Substitutions in a nanobody against a bacterial SprT-like protein

An arginine on a short helix, able to offer both a positive charge and a long flank for packing, was the most distinctive residue of the site examined here. The target was a bacterial SprT-like domain-containing protein, possibly one domain of it, and the binder was a nanobody. Nothing was measured in the laboratory: every structure was computed, and every effect was judged from the predicted interface.

Target sequence: MDNPIQTFDNPLQQQVEARTQQLLATARLHFQQDPGRVVIRFDLTGKAAGMAMFPYRGTPVIRYNALLLAENREDFLTRTVPHEVAHVVARQLFGKRIKPHGAEWRQVMQLFGAEASRCHNYDVSRSVRRRLKRYAYRCGCRTHQLSSIRHNRVKRGQTYHCLACKQPLIALEKSDPSDR

Starting nanobody: QVQLVESGGGLVQAGDSLRLSCAASGRTFSSYDMGWFRQALGKEREFVAVIDWSGSHTYYTDSVKGRFTISRDNAKNTVYLQMNSLKPEDTAVYYCARNSDGIFLSNNGEIDADYWGQGTQVTVSS

A model of the two together, with the target as the first chain:
């Protein structure tokens, strides 16, 4: 029984979905066991390219980093997607007590023809900057972290106000000497 | 396209509890700060609660602190508002909103959010 294909508006994300289903079908045929369906999201940020999650009584979820996908199309499809699908296959067929990058995962990676590297070598600078590049602001009641987009707007004359206290957000100087 | 759909509203008695849900469609739900806002008849829309993209930081308007809890389930693309010890003053249309860049007030007092739901009515009788 084939897993249904999830529909995504982005053509590159559609390719990830199709590759995911292809790999699940490969595993089902090889092991003569159905690893089940997986839910795909493109909501991961930061340094990680993908993450397999196993809700207690739910369908496994693979979260992919959309920015890293867009910047590393071929390697993402040939390395990242098999990496995460292999986590789902290994756990669903061999149980939750296996080591995540252990023998079972490596066996599935070998079946997929994919390198069993634990880490990717993508340039994460833009993905990390979107997630981690925040600017500290204070209102009358708390501190806030603004993105670079809002920070730059403030530098151009935009004012933002706290939802709770209604006071304007005022930039704080960073005391971190990381620029050294 | 992004849609935000609220549910769980209704008519309840003072002291009751109610749980609102806001289901988000579209990609990258965990990249967005989410919030609940409400508008009573004849009043401006006001802030109720916000939760950041990670779920680690929440904050509330003073009148609901200790009674309302915002939470999110990124696997289900859903944000919740648990409303306990409801008062007639909580009667309003409740709206879900999001912004990838935080939710704040702009210069003119408008709530600076990317997308809004259609709202769900909560009515608390005495």
């Amino acid at each position: 029984m084939d897993n249904p294909i999830q529909t995504f508006d982005n053509p590159l994300q559609q390719q990830v979905e199709a590759r995911t289903q292809q790999l699940l079908a490969t595993a089902r045929l090889h092991f003569q066991q159905d690893p089940g369906r997986v839910v795909i999201r493109f909501d991961l940020t930061g340094k990680a390219a993908g993450m397999a999650m196993f809700p207690y009584r739910g369908t496994p979820v693979i979260r992919y980093n959309a920015l890293l996908l867009a910047e590393n199309r071929e390697d993402f499809l040939t390395r990242t997607v098999p990496h995460e699908v292999a986590h789902v296959v290994a756990r669903q067929l061999f149980g939750k007590r296996i080591k995540p990058h252990g023998a079972e995962w490596r066996q599935v990676m070998q079946l997929f023809g994919a390198e069993a590297s634990r880490c990717h070598n993508y340039d994460v600078s833009r993905s990390v900057r979107r997630r981690l590049k925040r600017y500290a602001y204070r209102c009358g009641c708390r501190t806030h972290q603004l993105s670079s987009i809002r920070h730059n707007r403030v530098k151009r004359g935009q004012t933002y106000h706290c939802l709770a206290c209604k006071q304007p957000l005022i930039a704080l100087e960073k005391s971190d000497p990381s620029d050294r | 396209q992004v849609q935000l759909v609220e549910s769980g509203g209704g008519l309840v008695q003072a002291g009751d509890s109610l749980r609102l849900s806001c289901a988000a469609s579209g990609r990258t739900f965990s990249s967005y700060d989410m919030g609940w806002f409400r508008q009573a008849l004849g009043k401006e829309r006001e802030f109720v609660a916000v939760i950041d993209w990670s779920g680690s930081h929440t904050y509330y308007t003073d009148s609901v602190k200790g009674r309302f809890t915002i939470s999110r389930d990124n696997a289900k693309n859903t944000v919740y508002l648990q409303m306990n010890s409801l008062k007639p003053e909580d009667t309003a249309v409740y709206y879900c909103a999001r912004n990838s860049d935080g939710i704040f007030l702009s210069n003119n007092g408008e709530i600076d959010a990317d997308y809004w739901g259609q709202g769900t009515q909560v009515t608390v009788s005495s």

Residues are numbered sequentially along each chain, not by an antibody convention. Each round altered the parent, meaning the best design up to that point. The starting nanobody could not be placed on the target with confidence.

Round 1. For this binder, T28I in CDR1 and S106G in CDR3 were together predicted to be binding-neutral. Each removed a hydroxyl group, the first adding hydrophobic bulk and the second backbone freedom. Neither parent nor variant had a reliable pose, so there were no contacts to compare, and the parent was kept.

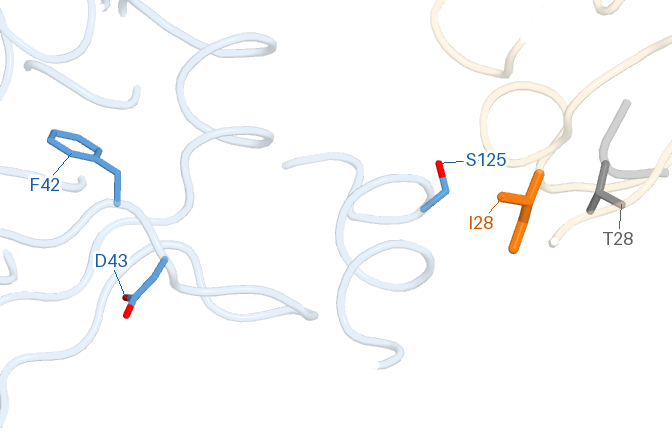
T28I near target F42, D43 and S125, with the old side chain gray, the new one orange and target residues blue, as in all close-ups. Here and below, any dashes link polar atoms that lie close in one sampled model; only those that persist from model to model count as bonds in the text.

Round 2. Per the model, R27L in CDR1 with I111A in CDR3 probably impaired recognition of the target. The pair removed a positive charge and shortened a hydrophobic side chain. With the binder's placement still uncertain, no contact accounted for the decline. Both substitutions were dropped.

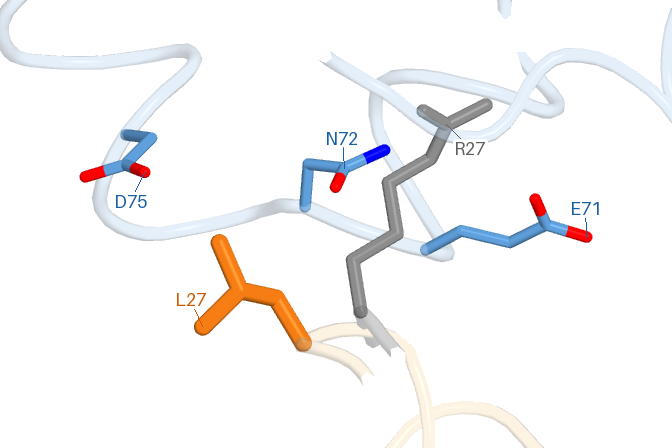
R27L near target E71, N72 and D75, with the old binder laid onto the new pose.

Round 3. The affinity of the CDR3 variant N107S was estimated to be close to that of the parent. Exchanging one small polar side chain for another left the binding mode unresolved, and the starting design remained the parent.

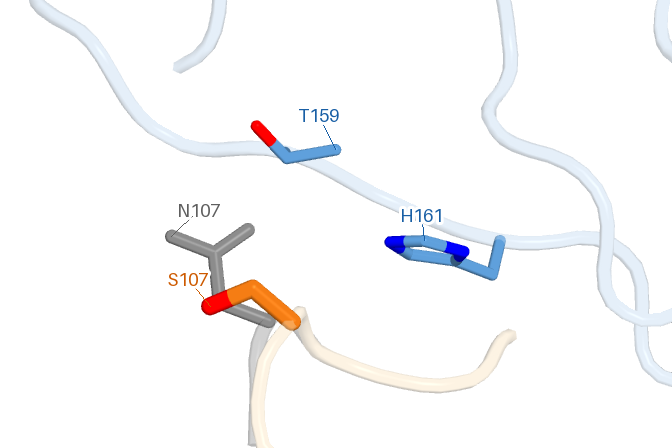
N107S near target T159 and H161, with the old binder laid onto the new pose.

Round 4. With S106K and N107R in CDR3, predicted affinity increased relative to the parent. A credible pose now emerged. Binder R107 hydrogen-bonded to target T159 and lay against it, while K106 grazed target Q158, T159 and H161. The longer side chains may have helped by reaching this polar loop, though their separate contributions were unknown. The double variant became the parent.

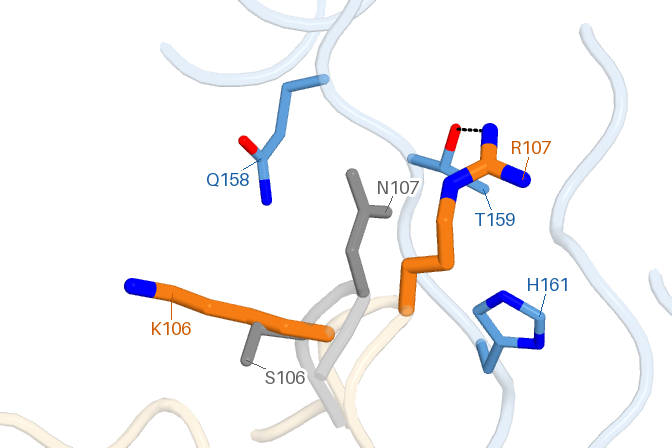
S106K and N107R with target Q158, T159 and H161, the old binder laid onto the new pose.

Round 5. Relative to the parent, D101F in CDR3 made the nanobody a poorer predicted binder. Binder D101 had formed salt bridges with target R134 and R150 and a hydrogen bond with S147; it also rested against R150 and bonded to it through its backbone. The variant had no dependable pose, plausibly because a phenyl ring is bulky and cannot replace those side-chain bonds. D101 was kept.

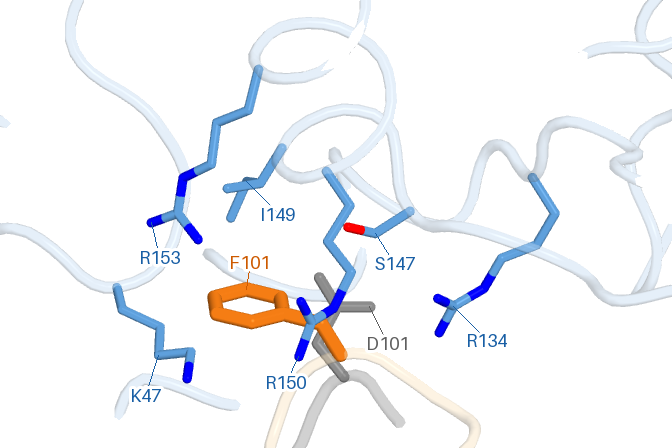
D101F among target R134, S147, R150 and their neighbors, with the variant laid onto the earlier pose.

Round 6. L105H in CDR3 was predicted to weaken binding greatly. Binder L105 had nestled against target H161, L163 and K166, with a main-chain hydrogen bond to the backbone of H161. With histidine, the complex was no longer confidently modelled. A flat, polar ring presumably suited this largely nonpolar contact less well than leucine, which was retained.

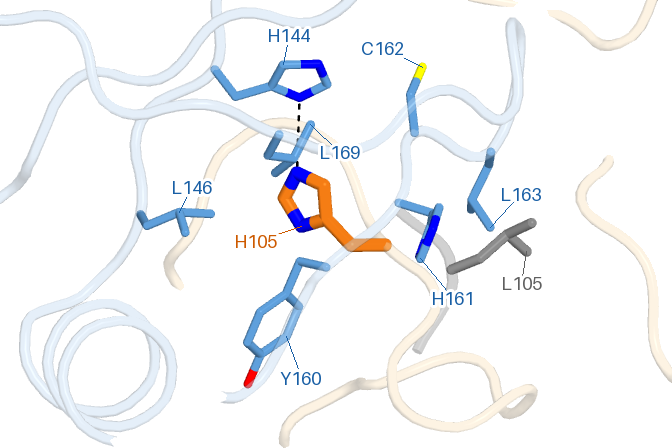
L105H near target Y160, H161, L163 and surrounding residues.

Round 7. For this binder, the CDR3 pair S100T and L105I was computed to be roughly binding-neutral. Binder S100 had lacked a steady partner, and T100 only brushed target R129. I105 preserved the backbone bond to target H161 and the packing against L163 and K166, but no longer packed against H161. Another aliphatic residue thus seemed tolerable here, at least alongside T100. The parent stood.

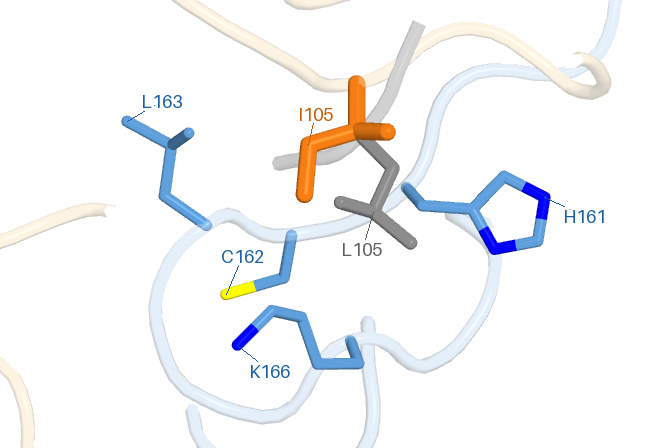
L105I with target H161, C162, L163 and K166.

Round 8. Per the model, Y59Q in CDR2 with N99S in CDR3 probably enhanced recognition of the target. The contacts did not explain the gain. Binder Y59 had leaned on target R142 and L163, whereas Q59 lightly touched C141, R142 and A164. Binder S99 merely skimmed target R150, to which N99 had hydrogen-bonded. The bond from binder R107 to target T159 also disappeared, suggesting that it was dispensable. Both substitutions were carried forward.

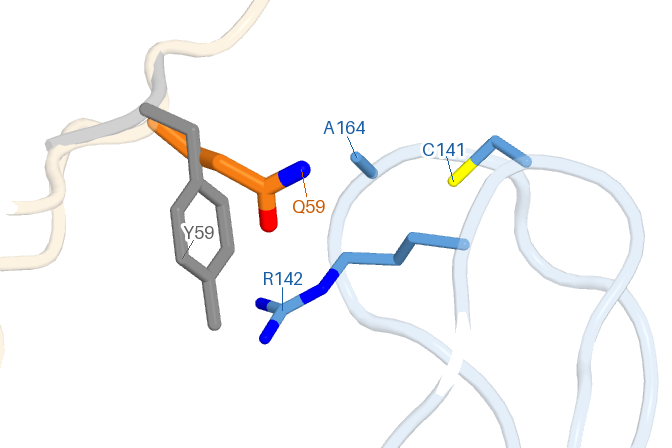
Y59Q with target C141, R142 and A164, the old binder laid onto the new pose.

Round 9. The affinity of the CDR3 variant carrying D101S and L105I was estimated to be lower than that of the parent. Binder S101 hydrogen-bonded to target R150 but lacked aspartate's salt bridges and its bonds to S147. I105 again gave up packing against target H161. New contacts, from binder Q59 to target A164 and from the backbone of binder D112 to target R150, did not compensate. Since L105I had appeared tolerable earlier, serine's short reach was the likelier cause, although it was not tested alone. Neither was kept.

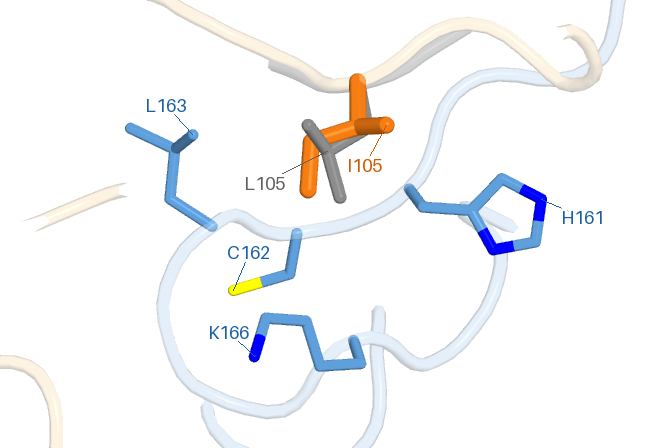
L105I beside target H161, L163 and K166, with the old binder laid onto the new pose.

Round 10. With D101H in CDR3, computed affinity decreased relative to the parent. No trustworthy pose remained to replace aspartate's network with target R134, S147 and R150. Histidine can form hydrogen bonds, so polarity alone seemed insufficient; its ring may have been the wrong size or shape. The parent was unchanged.

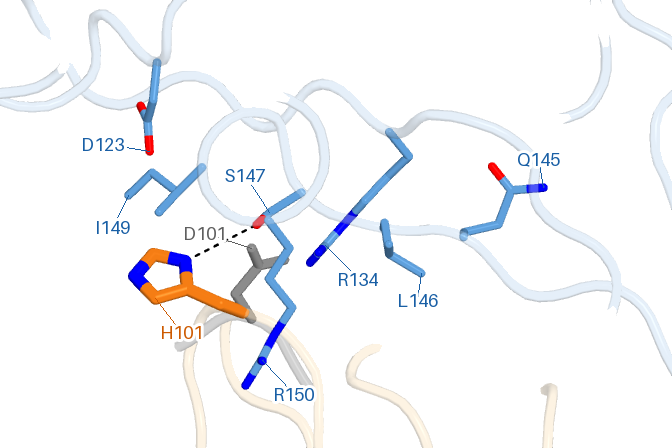
D101H near target R134, Q145, S147 and R150, among others.

Round 11. Relative to the parent, S31E in CDR1 with V50R in CDR2 made the nanobody a poorer binder in the prediction. The pose shifted. Binder S31 had rested on target S125, but E31 found no stable partner. Binder R50 packed against target L163, which V50 had only grazed, yet brought a positive charge close to target R142. Either that repulsion or the lost CDR1 contact could have been responsible, and both substitutions were discarded.

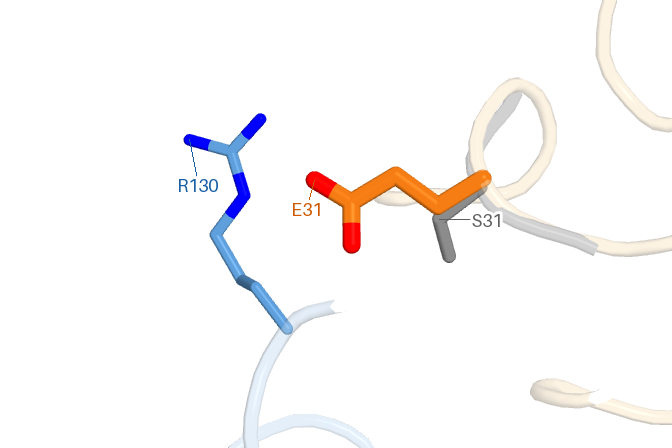
S31E near target R130, with the old binder laid onto the new pose.

Round 12. G102L in CDR3 was predicted to weaken binding severely. The backbone of binder G102 had hydrogen-bonded to target R150, and the leucine variant could not be placed reliably. Glycine permits close approach and backbone angles that other residues resist, so leucine may have crowded the target or distorted the loop. Glycine stayed.

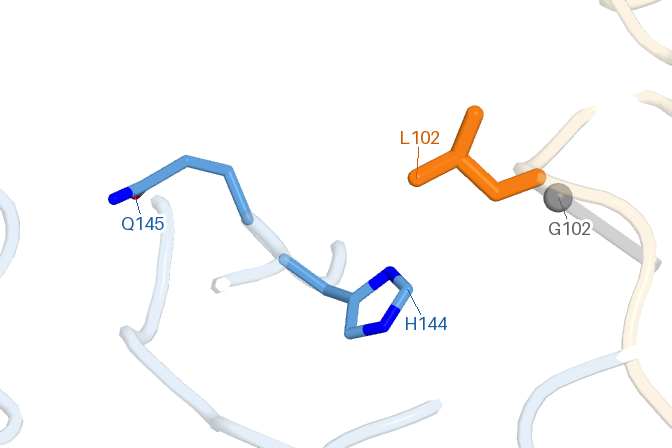
G102L near target H144 and Q145.

Round 13. For this binder, V50I in CDR2 with F104L in CDR3 was expected to be about binding-neutral. Binder I50 made fuller contact with target L163 than valine had. Binder L104 kept phenylalanine's packing against target R150, Y160 and L169 but no longer reached H144 or L146. Hydrogen bonds also appeared from binder R107 to target T159 and from the backbone of binder D112 to target R150. Gains and losses may have cancelled, and the parent was retained.

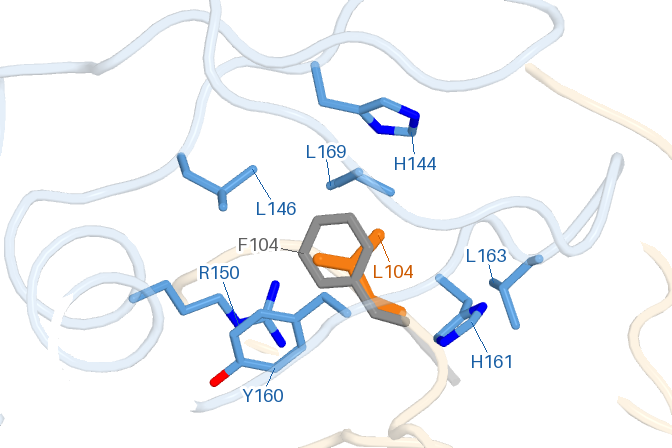
F104L among target H144, L146, R150, Y160 and L169, with the old binder laid onto the new pose.

Round 14. Per the model, I103F in CDR3 probably enhanced recognition of the target. Both the old and the new side chain packed against target L163, but the broader ring may have covered that leucine better. Binder framework residue F37 lost its contact with L163, while the backbone of binder D112 gained a hydrogen bond to target R150. As the only change, I103F could be credited with the gain, and it entered the parent.

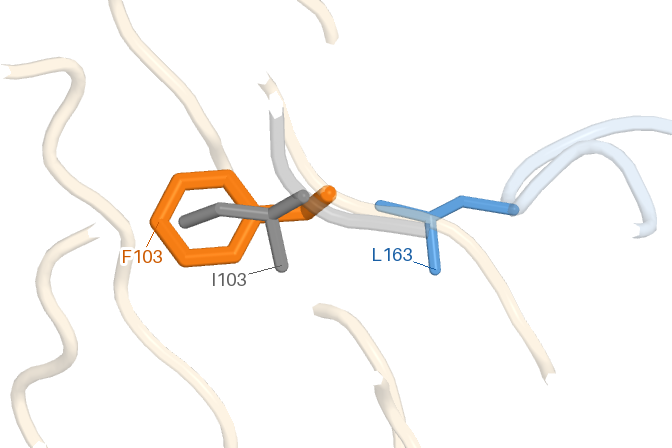
I103F with target L163.

Round 15. The affinity of the variant with H57E in CDR2 and D101N in CDR3 was estimated to be higher than that of the parent. Binder position 57 had no steady contact before or after. N101 gave up aspartate's salt bridges with target R134 and R150, but hydrogen-bonded to R150, kept the bonds to S147, added one to the backbone of Q145 and packed against L146. An amide is about the size of a carboxylate and can donate as well as accept hydrogen bonds, which may have suited this spot. A contribution from E57, perhaps through long-range attraction to the basic site, could not be excluded. Both were adopted.

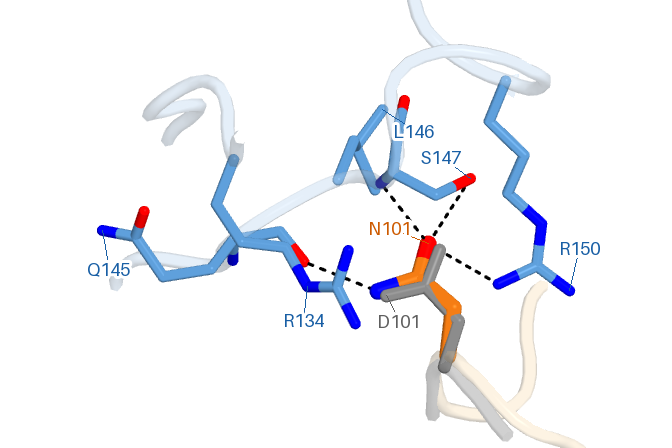
D101N with target R134, Q145, L146, S147 and R150.

Round 16. With L105I and D112Y in CDR3, predicted affinity fell far below that of the parent. Binder D112 had held target R150 through a salt bridge and a backbone hydrogen bond, and had lain against Y160. The pose became uncertain, leaving these contacts and those of binder position 105 unsupported. Earlier variants with I105 had kept a pose, which pointed toward loss of the carboxylate without proving it. The parent was kept.

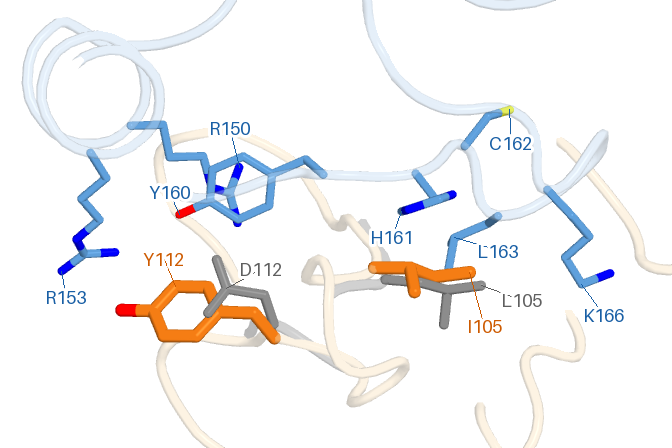
L105I and D112Y near target R150, Y160, H161 and L163, with the variant laid onto the earlier pose.

Round 17. Relative to the parent, N101L and L105T in CDR3 made the nanobody a far poorer predicted binder. No convincing pose survived. Leucine could not reproduce the side-chain bonds of binder N101 around target Q145, S147 and R150, and threonine offered less nonpolar surface than binder L105 to target H161, L163 and K166. Either change might have sufficed, and neither was kept.

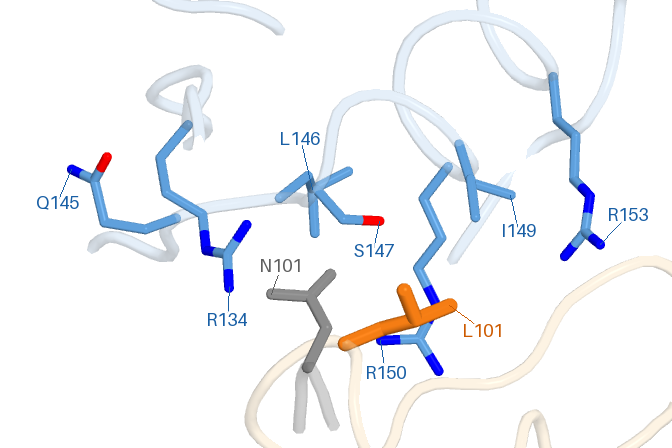
N101L near target Q145, S147, R150 and their neighbors, with the variant laid onto the earlier pose.

The best design overall was that of round 15, carrying H57E, Y59Q, N99S, D101N, I103F, S106K and N107R. It was predicted to bind far better than the starting nanobody, with a moderately confident interface.

Final nanobody: QVQLVESGGGLVQAGDSLRLSCAASGRTFSSYDMGWFRQALGKEREFVAVIDWSGSETQYTDSVKGRFTISRDNAKNTVYLQMNSLKPEDTAVYYCARSSNGFFLKRNGEIDADYWGQGTQVTVSS

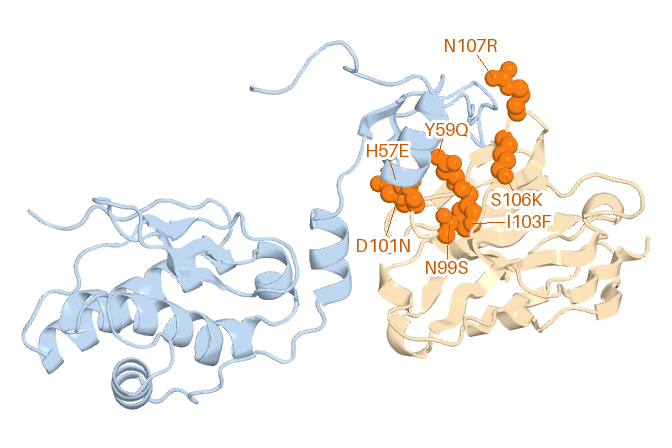
The whole final complex, with the target pale blue, the binder pale orange and the side chains that differ from the start as orange spheres.

The predictions favored a CDR3 that surrounded target R150 with a compact polar residue at binder position 101, glycine at 102 and aspartate at 112. At 101, asparagine or aspartate bonded to both S147 and R150 of the target, and a negative charge was not required. Nonpolar side chains were favored alongside: phenylalanine at binder 103 against target L163, phenylalanine or possibly leucine at 104 against R150, Y160 and L169, and leucine or possibly isoleucine at 105, whose backbone paired with target H161.

Around this core, binder F47 met target L163, Q59 met R142 and S30 bonded to S125. Target R129 was engaged by binder D33, W53 and the backbones of S31 and S100. Most of these supporting positions were never varied alone. Binder K106 and R107 arrived with the first credible pose but were not among the main final contacts.

The predictions argued against rings at binder position 101, bulk at 102 and histidine at 105. Less certainly, because the substitutions came in pairs, they also disfavored serine or leucine at 101, threonine at 105, tyrosine at 112, glutamate at 31 and a positive charge at 50 facing target R142.